# Fitting a nanobody to ACR from Pelotomaculum

A methionine at the very start of the target chain sits in the middle of this binding site, touched by both CDR1 and CDR3 of a nanobody. The target is ACR from Pelotomaculum, or possibly one domain of it. Every structure and every effect on binding described here comes from computation, with no experiment behind it.

Target: MQLMNITNGAVLAEVIRVAGDFKTRLKGLIGRTGLKDDEALIIQPCSSVHTCFMSFTIDVVFLSSELYILRTMEHMRPYRFSPIIAGSRMVVELPAGRLAATSTGVGHQLKLLVKEAL

Starting nanobody: QVQLVESGGGSVQAGGSLRLSCAASGVTDSILLWGWFRQAPGKQREFVAAILIIVDLPYYADSVKGRFTITRDNAKNTMYLQMDSLKPEDTAVYYCNANVVEDGVVRSPYWGQGTQVTVSS

Folding the sequences together gives this model.
């Protein structure tokens, strides 16, 4: 499965994790030094995030119900809170620097592509 | 253990309609992406349609856009593919497919056994 920026064709991630709450998100991140280069964490439902108890920086993307980017937060440091982003229905967390490396920004549209398993 | 069971396949004349169903059972966490692929004889399996469950967002292949509609019924844990304006080129085995979240990770998809759709001219 791939997370793709369909506005510019860049692949943002190939390993997808999903968390429905803070405890599930934190449980998956304990002891880690970062997200892997091909990793994305989807958070739902989500109109705000925080990085409490994290030990590394991330990029954050706030998405509409049609996966348009409403807001980005690049290099969000540990122990920070985002504002509440109106209209956000899904949040994706990416390795720090991923948005810049893929030229991904507000107004772009994302898509989850199904990879065929053999 | 996750199981996907397709139904609703069959034979129809060009211009006709069919509705495919996919019932899911044994899902312990959640389905992230739930959809349909198809494979015609001698061809590669190709994407048809899917729903991103988190935001209830449908996706369609360009070849079916405007003719096919994907929906789901949460109460029945069942997904549907309404296929209208069918063409002979739509003849294939249709496979239900689900990407399931397990332990917070999206693993390799589950597949149904497939249902034959035949569109005659």
């Amino acid at each position: 499965m791939q997370l793709m920026n369909i506005t510019n064709g860049a692949v943002l991630a190939e390993v997808i994790r999903v968390a429905g709450d803070f405890k599930t998100r934190l449980k998956g991140l304990i002891g880690r030094t970062g997200l892997k280069d091909d990793e994305a964490l989807i958070i739902q439902p989500c109109s705000s995030v925080h990085t409490c108890f994290m030990s590394f920086t991330i990029d954050v993307v706030f998405l509409s119900s049609e996966l348009y980017i409403l807001r980005t937060m690049e290099h969000m440091r540990p122990y920070r809170f985002s504002p509440i982003i109106a209209g956000s229905r899904m949040v994706v967390e990416l390795p720090a620097g991923r948005l810049a490396a893929t030229s991904t920004g507000v107004g772009h549209q994302l898509k989850l592509l199904v990879k065929e398993a053999l | 253990q996750v199981q996907l069971v397709e139904s609703g396949g069959g034979s129809v004349q060009a211009g006709g309609s069919l509705r495919l169903s996919c019932a899911a059972s044994g899902v312990t966490d959640s389905i992230l992406l739930w959809g349909w692929f198809r494979q015609a004889p001698g061809k590669q399996r190709e994407f048809v349609a899917a729903i991103l469950i988190i935001v209830d967002l449908p996706y369609y292949a360009d070849s079916v856009k405007g003719r096919f509609t994907i929906t789901r019924d949460n109460a029945k844990n069942t997904m549907y593919l309404q296929m209208d304006s069918l063409k002979p080129e739509d003849t294939a085995v249709y496979y239900c497919n689900a990407n399931v979240v397990e332990d917070g990770v999206v693993r390799s998809p589950y597949w149904g056994q497939g249902t034959q759709v035949t569109v005659s001219s």

Numbering runs sequentially along each chain and follows no antibody scheme. Each trial changes the nanobody and is compared with the baseline, the best design so far.

## The tip of CDR2 and the end of CDR3

Trial 1 combines I54->F and P109->K. In CDR2, I54 packs against the target's Q44 and M90 and hydrogen-bonds to Q44 through its backbone. In CDR3, P109 grazes the target's K115. The pair probably impairs binding, and no reliable pose emerges. The new lysine may repel K115, though the ring could also contribute.

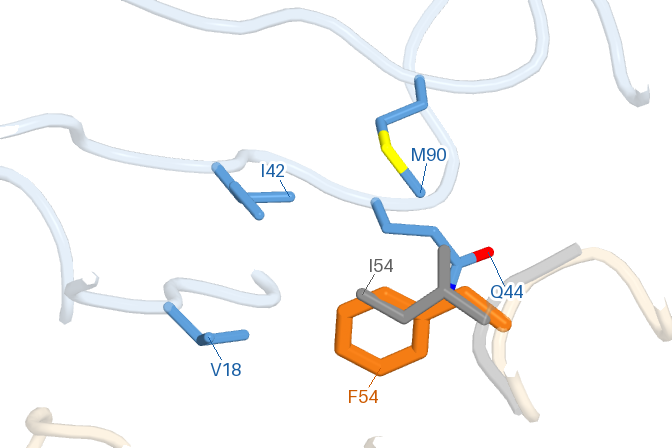
I54->F beside target V18, I42, Q44 and M90, with the old side chain gray, the new one orange and target residues blue. Throughout, dashed lines are the polar contacts of just the one model drawn; the text counts only contacts that most of the models share.

Trial 2 tries I54->R with L32->V, shortening a CDR1 leucine that rests on the target's M1 and V18. Predicted binding worsens sharply, and the nanobody's placement becomes uncertain. Valine may fall short of its partners, while arginine brings charge to a largely nonpolar spot.

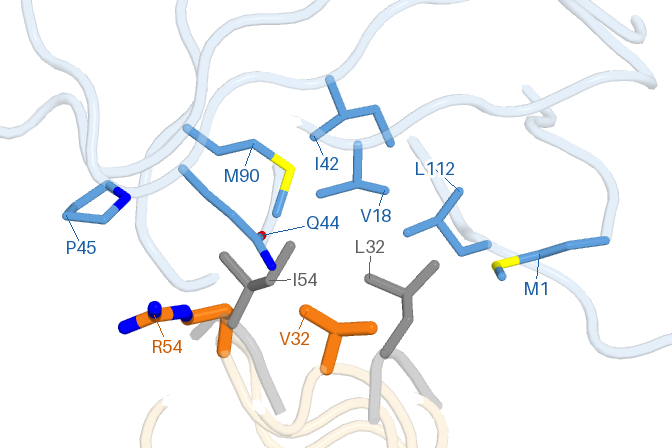
I54->R and L32->V among target M1, V18, Q44, M90 and L112.

Trial 3 pairs T28->V, at a CDR1 position with no lasting target contact, with P109->E near the target's K115. Binding is expected to fall far below the baseline, with no dependable pose. Glutamate might have complemented the lysine, so charge does not explain this result. Proline's restraint on the backbone may matter more.

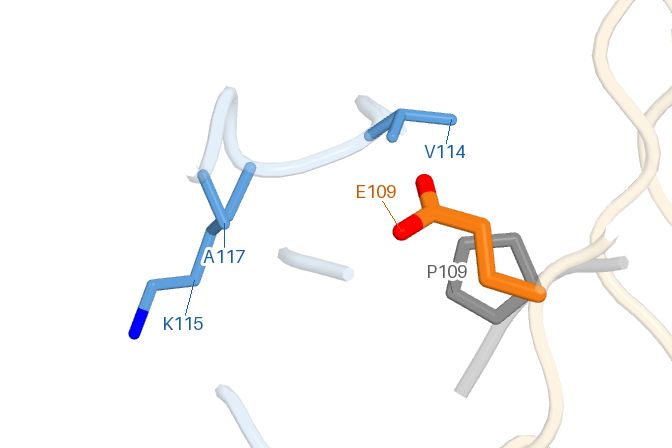
P109->E near target V114, K115 and A117.

Trial 4 makes I54->D and P109->D, at the positions beside the target's M90 and K115 respectively. This probably impairs binding severely, and the complex is poorly defined. Aspartate is costly to strip of water and makes a poor substitute for isoleucine against a methionine, although the proline is lost here too.

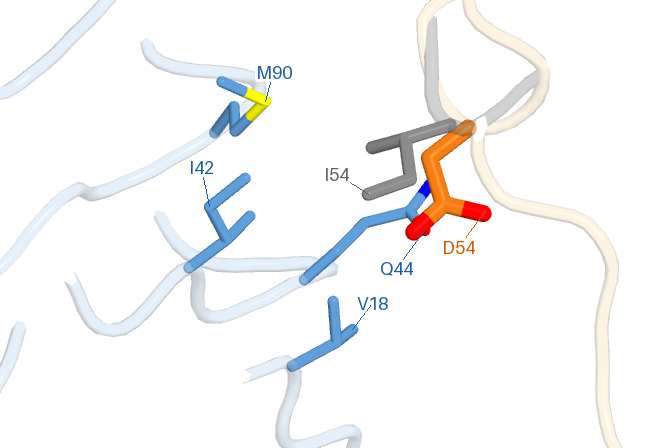
I54->D, overlaid on the baseline pose, with target V18, I42, Q44 and M90.

## Around the target's L67 and L112

Trial 5 combines L32->G, removing the side chain that meets the target's M1 and V18, with Y59->F in CDR2, where tyrosine lies against the target's K111. Modelled binding worsens greatly, and no clear pose results. Glycine probably leaves a hollow and loosens CDR1. The missing hydroxyl cannot be judged separately.

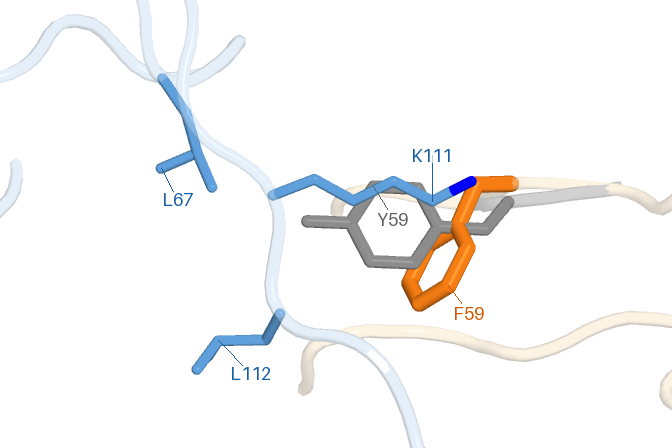
Y59->F, overlaid on the baseline pose, with target L67, K111 and L112.

Trial 6 brings L52->V and G104->K. In CDR2, L52 nestles against the target's L67 and L112, while G104 in CDR3 forms a backbone hydrogen bond with the backbone of target V18. Binding is expected to drop steeply, and the docking is unresolved. Valine may lack the reach, and lysine may disturb a backbone shape that suits glycine.

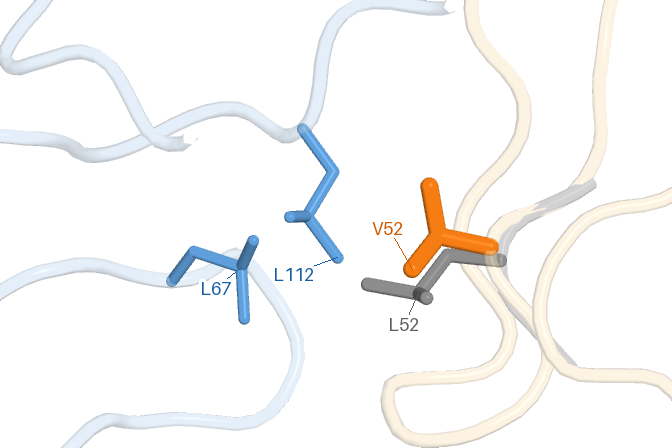
L52->V, overlaid on the baseline pose, with target L67 and L112.

Trial 7 revisits I54->F and P109->K and adds L33->V, where a CDR1 leucine touches the target's M1 and V114. The combination probably impairs binding heavily, again without a trustworthy pose. It fares worse than trial 1, so valine offers no rescue in this setting, and there are no contacts to say why.

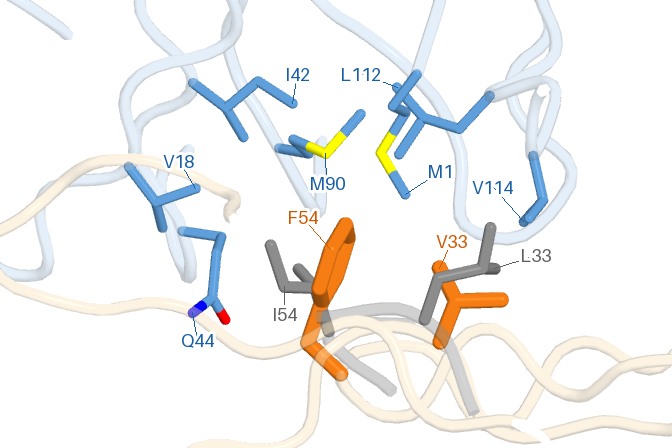
I54->F and L33->V among target M1, Q44, M90, L112 and V114.

Trial 8 makes L52->K, against the target's L67 and L112, and N97->L, at a CDR3 residue that only brushes target V114. Predicted binding worsens markedly, leaving the arrangement of the chains in doubt. Burying a lysine between leucines without a countercharge is a plausible cause.

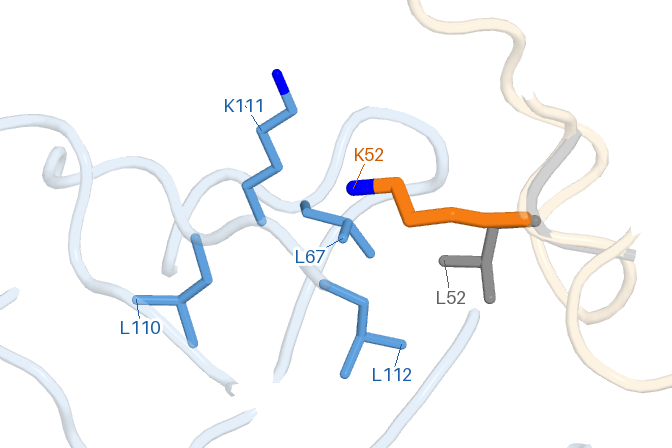
L52->K, overlaid on the baseline pose, with target L67, L110, K111 and L112.

Trial 9 tries L33->F and L52->R, replacing the leucines that meet the target's M1 and V114, and L67 and L112, respectively. Binding is expected to decrease substantially, and no convincing complex forms in the model. Arginine poses the same burial problem as lysine, and the ring may crowd M1.

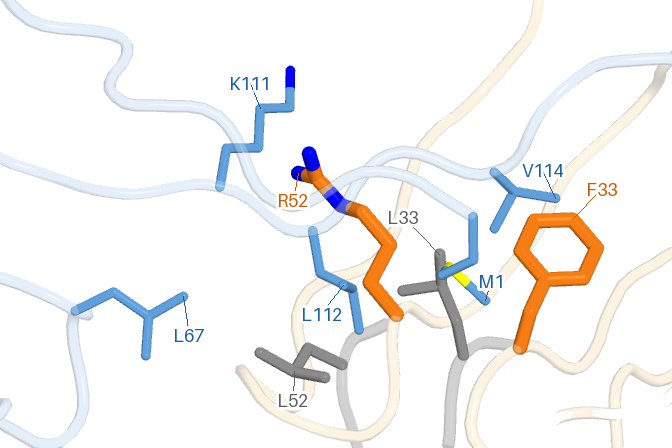
L33->F and L52->R among target M1, L67, K111, L112 and V114.

Trial 10 joins Y59->F, beside the target's K111, to L57->V, at a CDR2 leucine lying on the target's E66 and L67. This probably weakens binding a great deal, and the pose is unsettled. Valine may cover L67 less well, but Y59->F has now appeared in two setbacks and could share the blame.

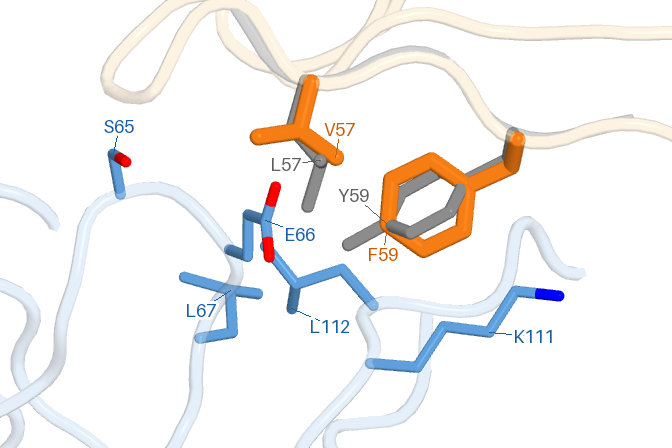
Y59->F and L57->V, overlaid on the baseline pose, with target S65, E66, L67, K111 and L112.

Trial 11 combines L52->F, facing the target's L67 and L112, with V105->Y, where a CDR3 valine leans on target R17. Computed binding worsens steeply, with no well-supported placement. Smaller, charged and aromatic replacements for L52 have all fared badly, suggesting a close fit for leucine, although each came with another change.

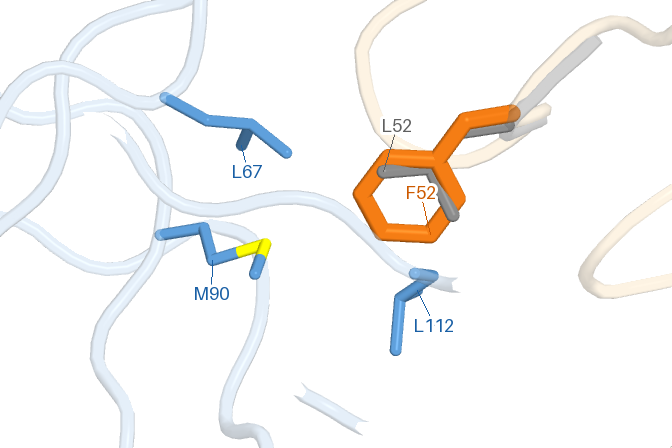
L52->F beside target L67, M90 and L112.

## Around the target's M1

Trial 12 makes L57->F, over the target's E66 and L67, and V106->L. In CDR3, V106 touches the target's M1 and I16 and pairs with I16 through a backbone hydrogen bond. Binding is expected to sink well below the baseline, and the pose is unreliable. Beta-branched valine favors an extended strand, so leucine may weaken that pairing. The ring at 57 may also fit poorly.

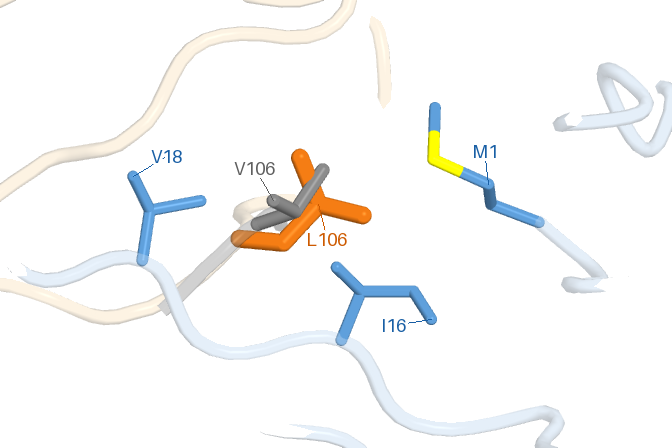
V106->L, overlaid on the baseline pose, with target M1, I16 and V18.

Trial 13 applies L32->Q and L33->I to the leucines that share the target's M1 and reach V18 and V114, respectively. The pair probably impairs binding badly, and no firm pose is found. Glutamine sets a polar amide against nonpolar side chains, which may be costly even with a conservative change next door.

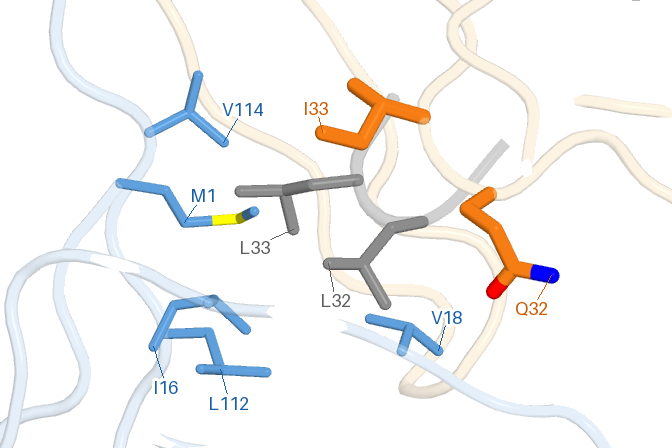
L32->Q and L33->I among target M1, I16, V18, L112 and V114.

Trial 14 combines L33->V, at the contact with the target's M1 and V114, and Y59->W, at the contact with target K111. Predicted binding improves. V33 keeps both partners and also meets target L112, while W59 stays on K111. The smaller valine may let the surfaces settle together, and tryptophan offers a broader face to the lysine's carbon chain. Since valine did not help in trial 7, any benefit from it seems to depend on context. Both changes enter the baseline.

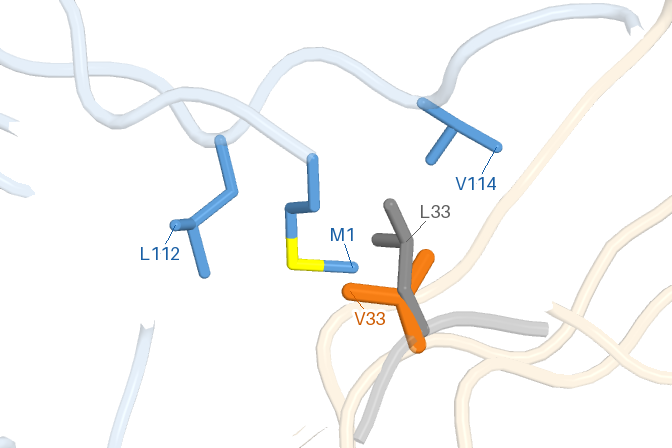
L33->V beside target M1, L112 and V114.

## CDR2 and the neighboring loops

Trial 15 pairs I54->F with D56->N. In the new baseline, I54 rests on the target's Q44 and M90, and D56 in CDR2 has no persistent partner. Binding is expected to increase. F54 spreads across the target's Q44, P45 and R89, while N56 stays clear. Elsewhere, the nanobody's L52 loses target L112, and its framework R45 loses target L118.

The flat ring may suit this broad surface. Its poor showing in trials 1 and 7 could then reflect P109->K, but the baseline also differs and D56->N removes a charge, so the credit cannot be divided. Both changes are kept.

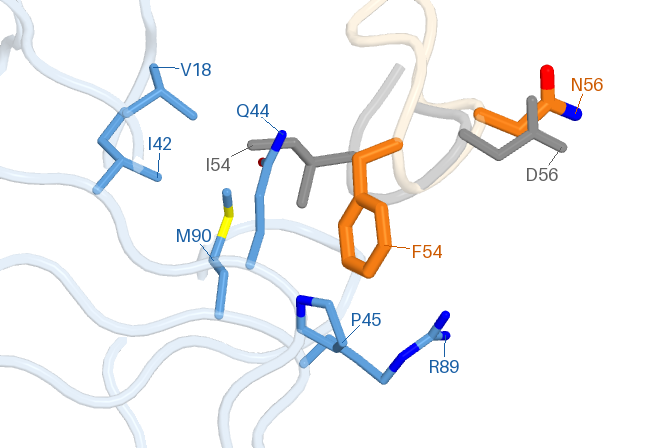
I54->F and D56->N with target Q44, P45, R89 and M90.

Trial 16 tries L57->P, at the contact with the target's E66 and L67, and G104->Q, at the backbone pairing with target V18. This probably damages binding severely, and the nanobody has no assured position. Adding proline and removing glycine both restrict the backbone, so either loop could be distorted.

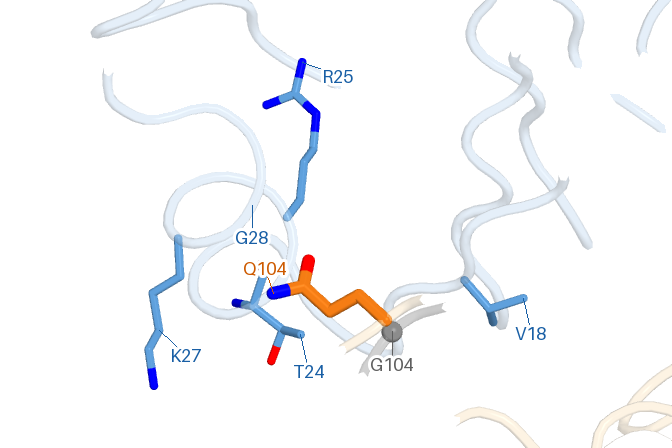
G104->Q near target V18, T24, R25, K27 and G28.

Trial 17 makes D29->N, L32->F and I53->L. L32 now lies on the target's V18 and L112, while D29 in CDR1 and I53 in CDR2 make no steady contact. Modelled binding improves. F32 reaches target M1 as well, and N29 and L53 remain without partners. L52 and W59 pick up target L112 and F54 gains target M90, while V33 gives up L112 and W59 leaves target K111.

A larger nonpolar residue plausibly fills the space at 32, consistent with the setbacks for valine, glycine and glutamine. The other two changes may still help indirectly, and all three are carried forward.

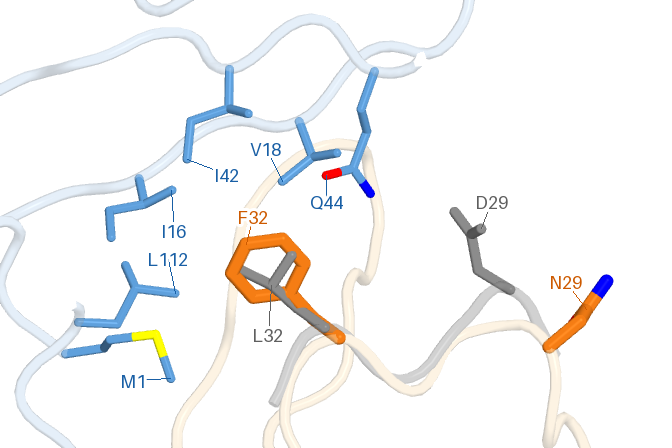
L32->F and D29->N with target M1, I16, V18, I42, Q44 and L112.

Trial 18 combines F54->Y, on the ring covering the target's Q44, P45, R89 and M90, with L57->G, over target E66 and L67. Binding is expected to decrease sharply, and the pose becomes indeterminate. Glycine gives up the side-chain packing on L67, which could suffice to explain this, so the added hydroxyl's effect remains unknown.

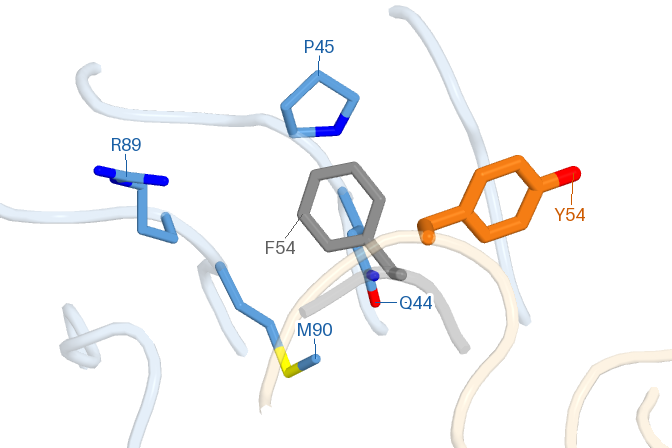
F54->Y beside target Q44, P45, R89 and M90.

Trial 19 makes L57->Y, G104->S and P109->D. L57 covers the target's E66 and L67, G104 pairs with target V18, and P109 skims the target's K115 and A117. The set probably impairs binding greatly. Y57 keeps E66 and hydrogen-bonds to target Q109 but leaves L67. S104 preserves the backbone bond, and D109 only grazes A117. The nanobody's F37 also loses target K115, and W59 loses target V114. The new hydrogen bond apparently cannot repay the lost packing, though no single change is isolated.

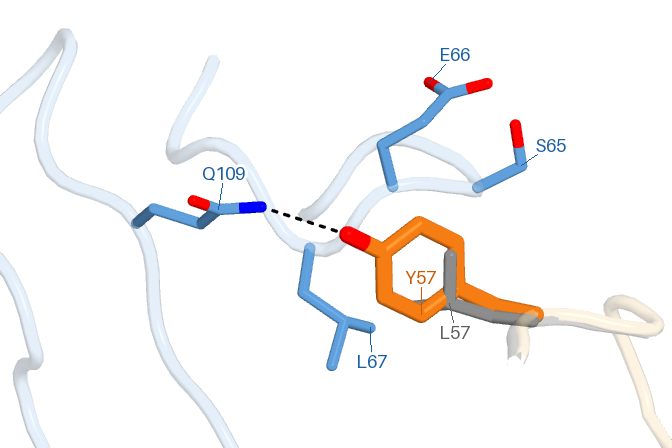
L57->Y beside target S65, E66, L67 and Q109.

## The whole interface

The best design comes from trial 17 and carries D29->N, L32->F, L33->V, I53->L, I54->F, D56->N and Y59->W. It has a confidently modelled interface and is predicted to bind far better than the starting nanobody.

Final nanobody: QVQLVESGGGSVQAGGSLRLSCAASGVTNSIFVWGWFRQAPGKQREFVAAILLFVNLPWYADSVKGRFTITRDNAKNTMYLQMDSLKPEDTAVYYCNANVVEDGVVRSPYWGQGTQVTVSS

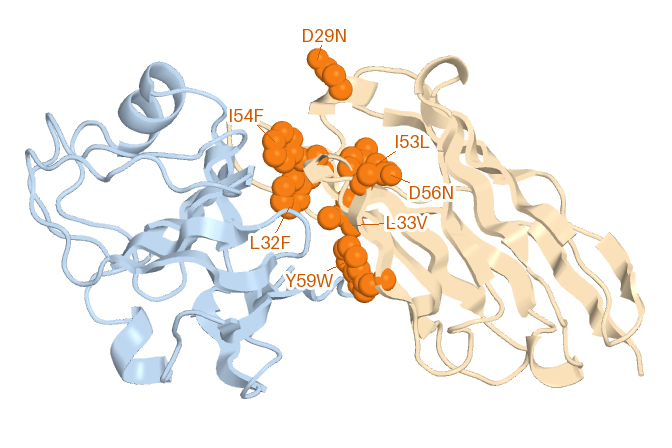
The final complex, with the target pale blue, the nanobody pale orange and side chains that differ from the start as orange spheres.

The predictions favor broad nonpolar coverage of this target. Aromatic rings suit nanobody position 32, against target M1, V18 and L112; position 54, against Q44, P45, R89 and M90; and position 59, where tryptophan meets L112 and V114. A compact valine at 33 touches target M1, and leucines at 52 and 57 cover target L67. The framework's F37, F47 and W111 extend the contact along the target's tail, from V114 to L118. In CDR3, the predictions favor keeping G104 and V106, whose backbones pair with target V18 and I16, along with P109.

They disfavor charge at 52 and 54, small or polar side chains at 32, and replacing the leucines at 52 and 57, even with larger nonpolar residues. Because every trial combines changes, these preferences are firmer for the combinations than for any one residue.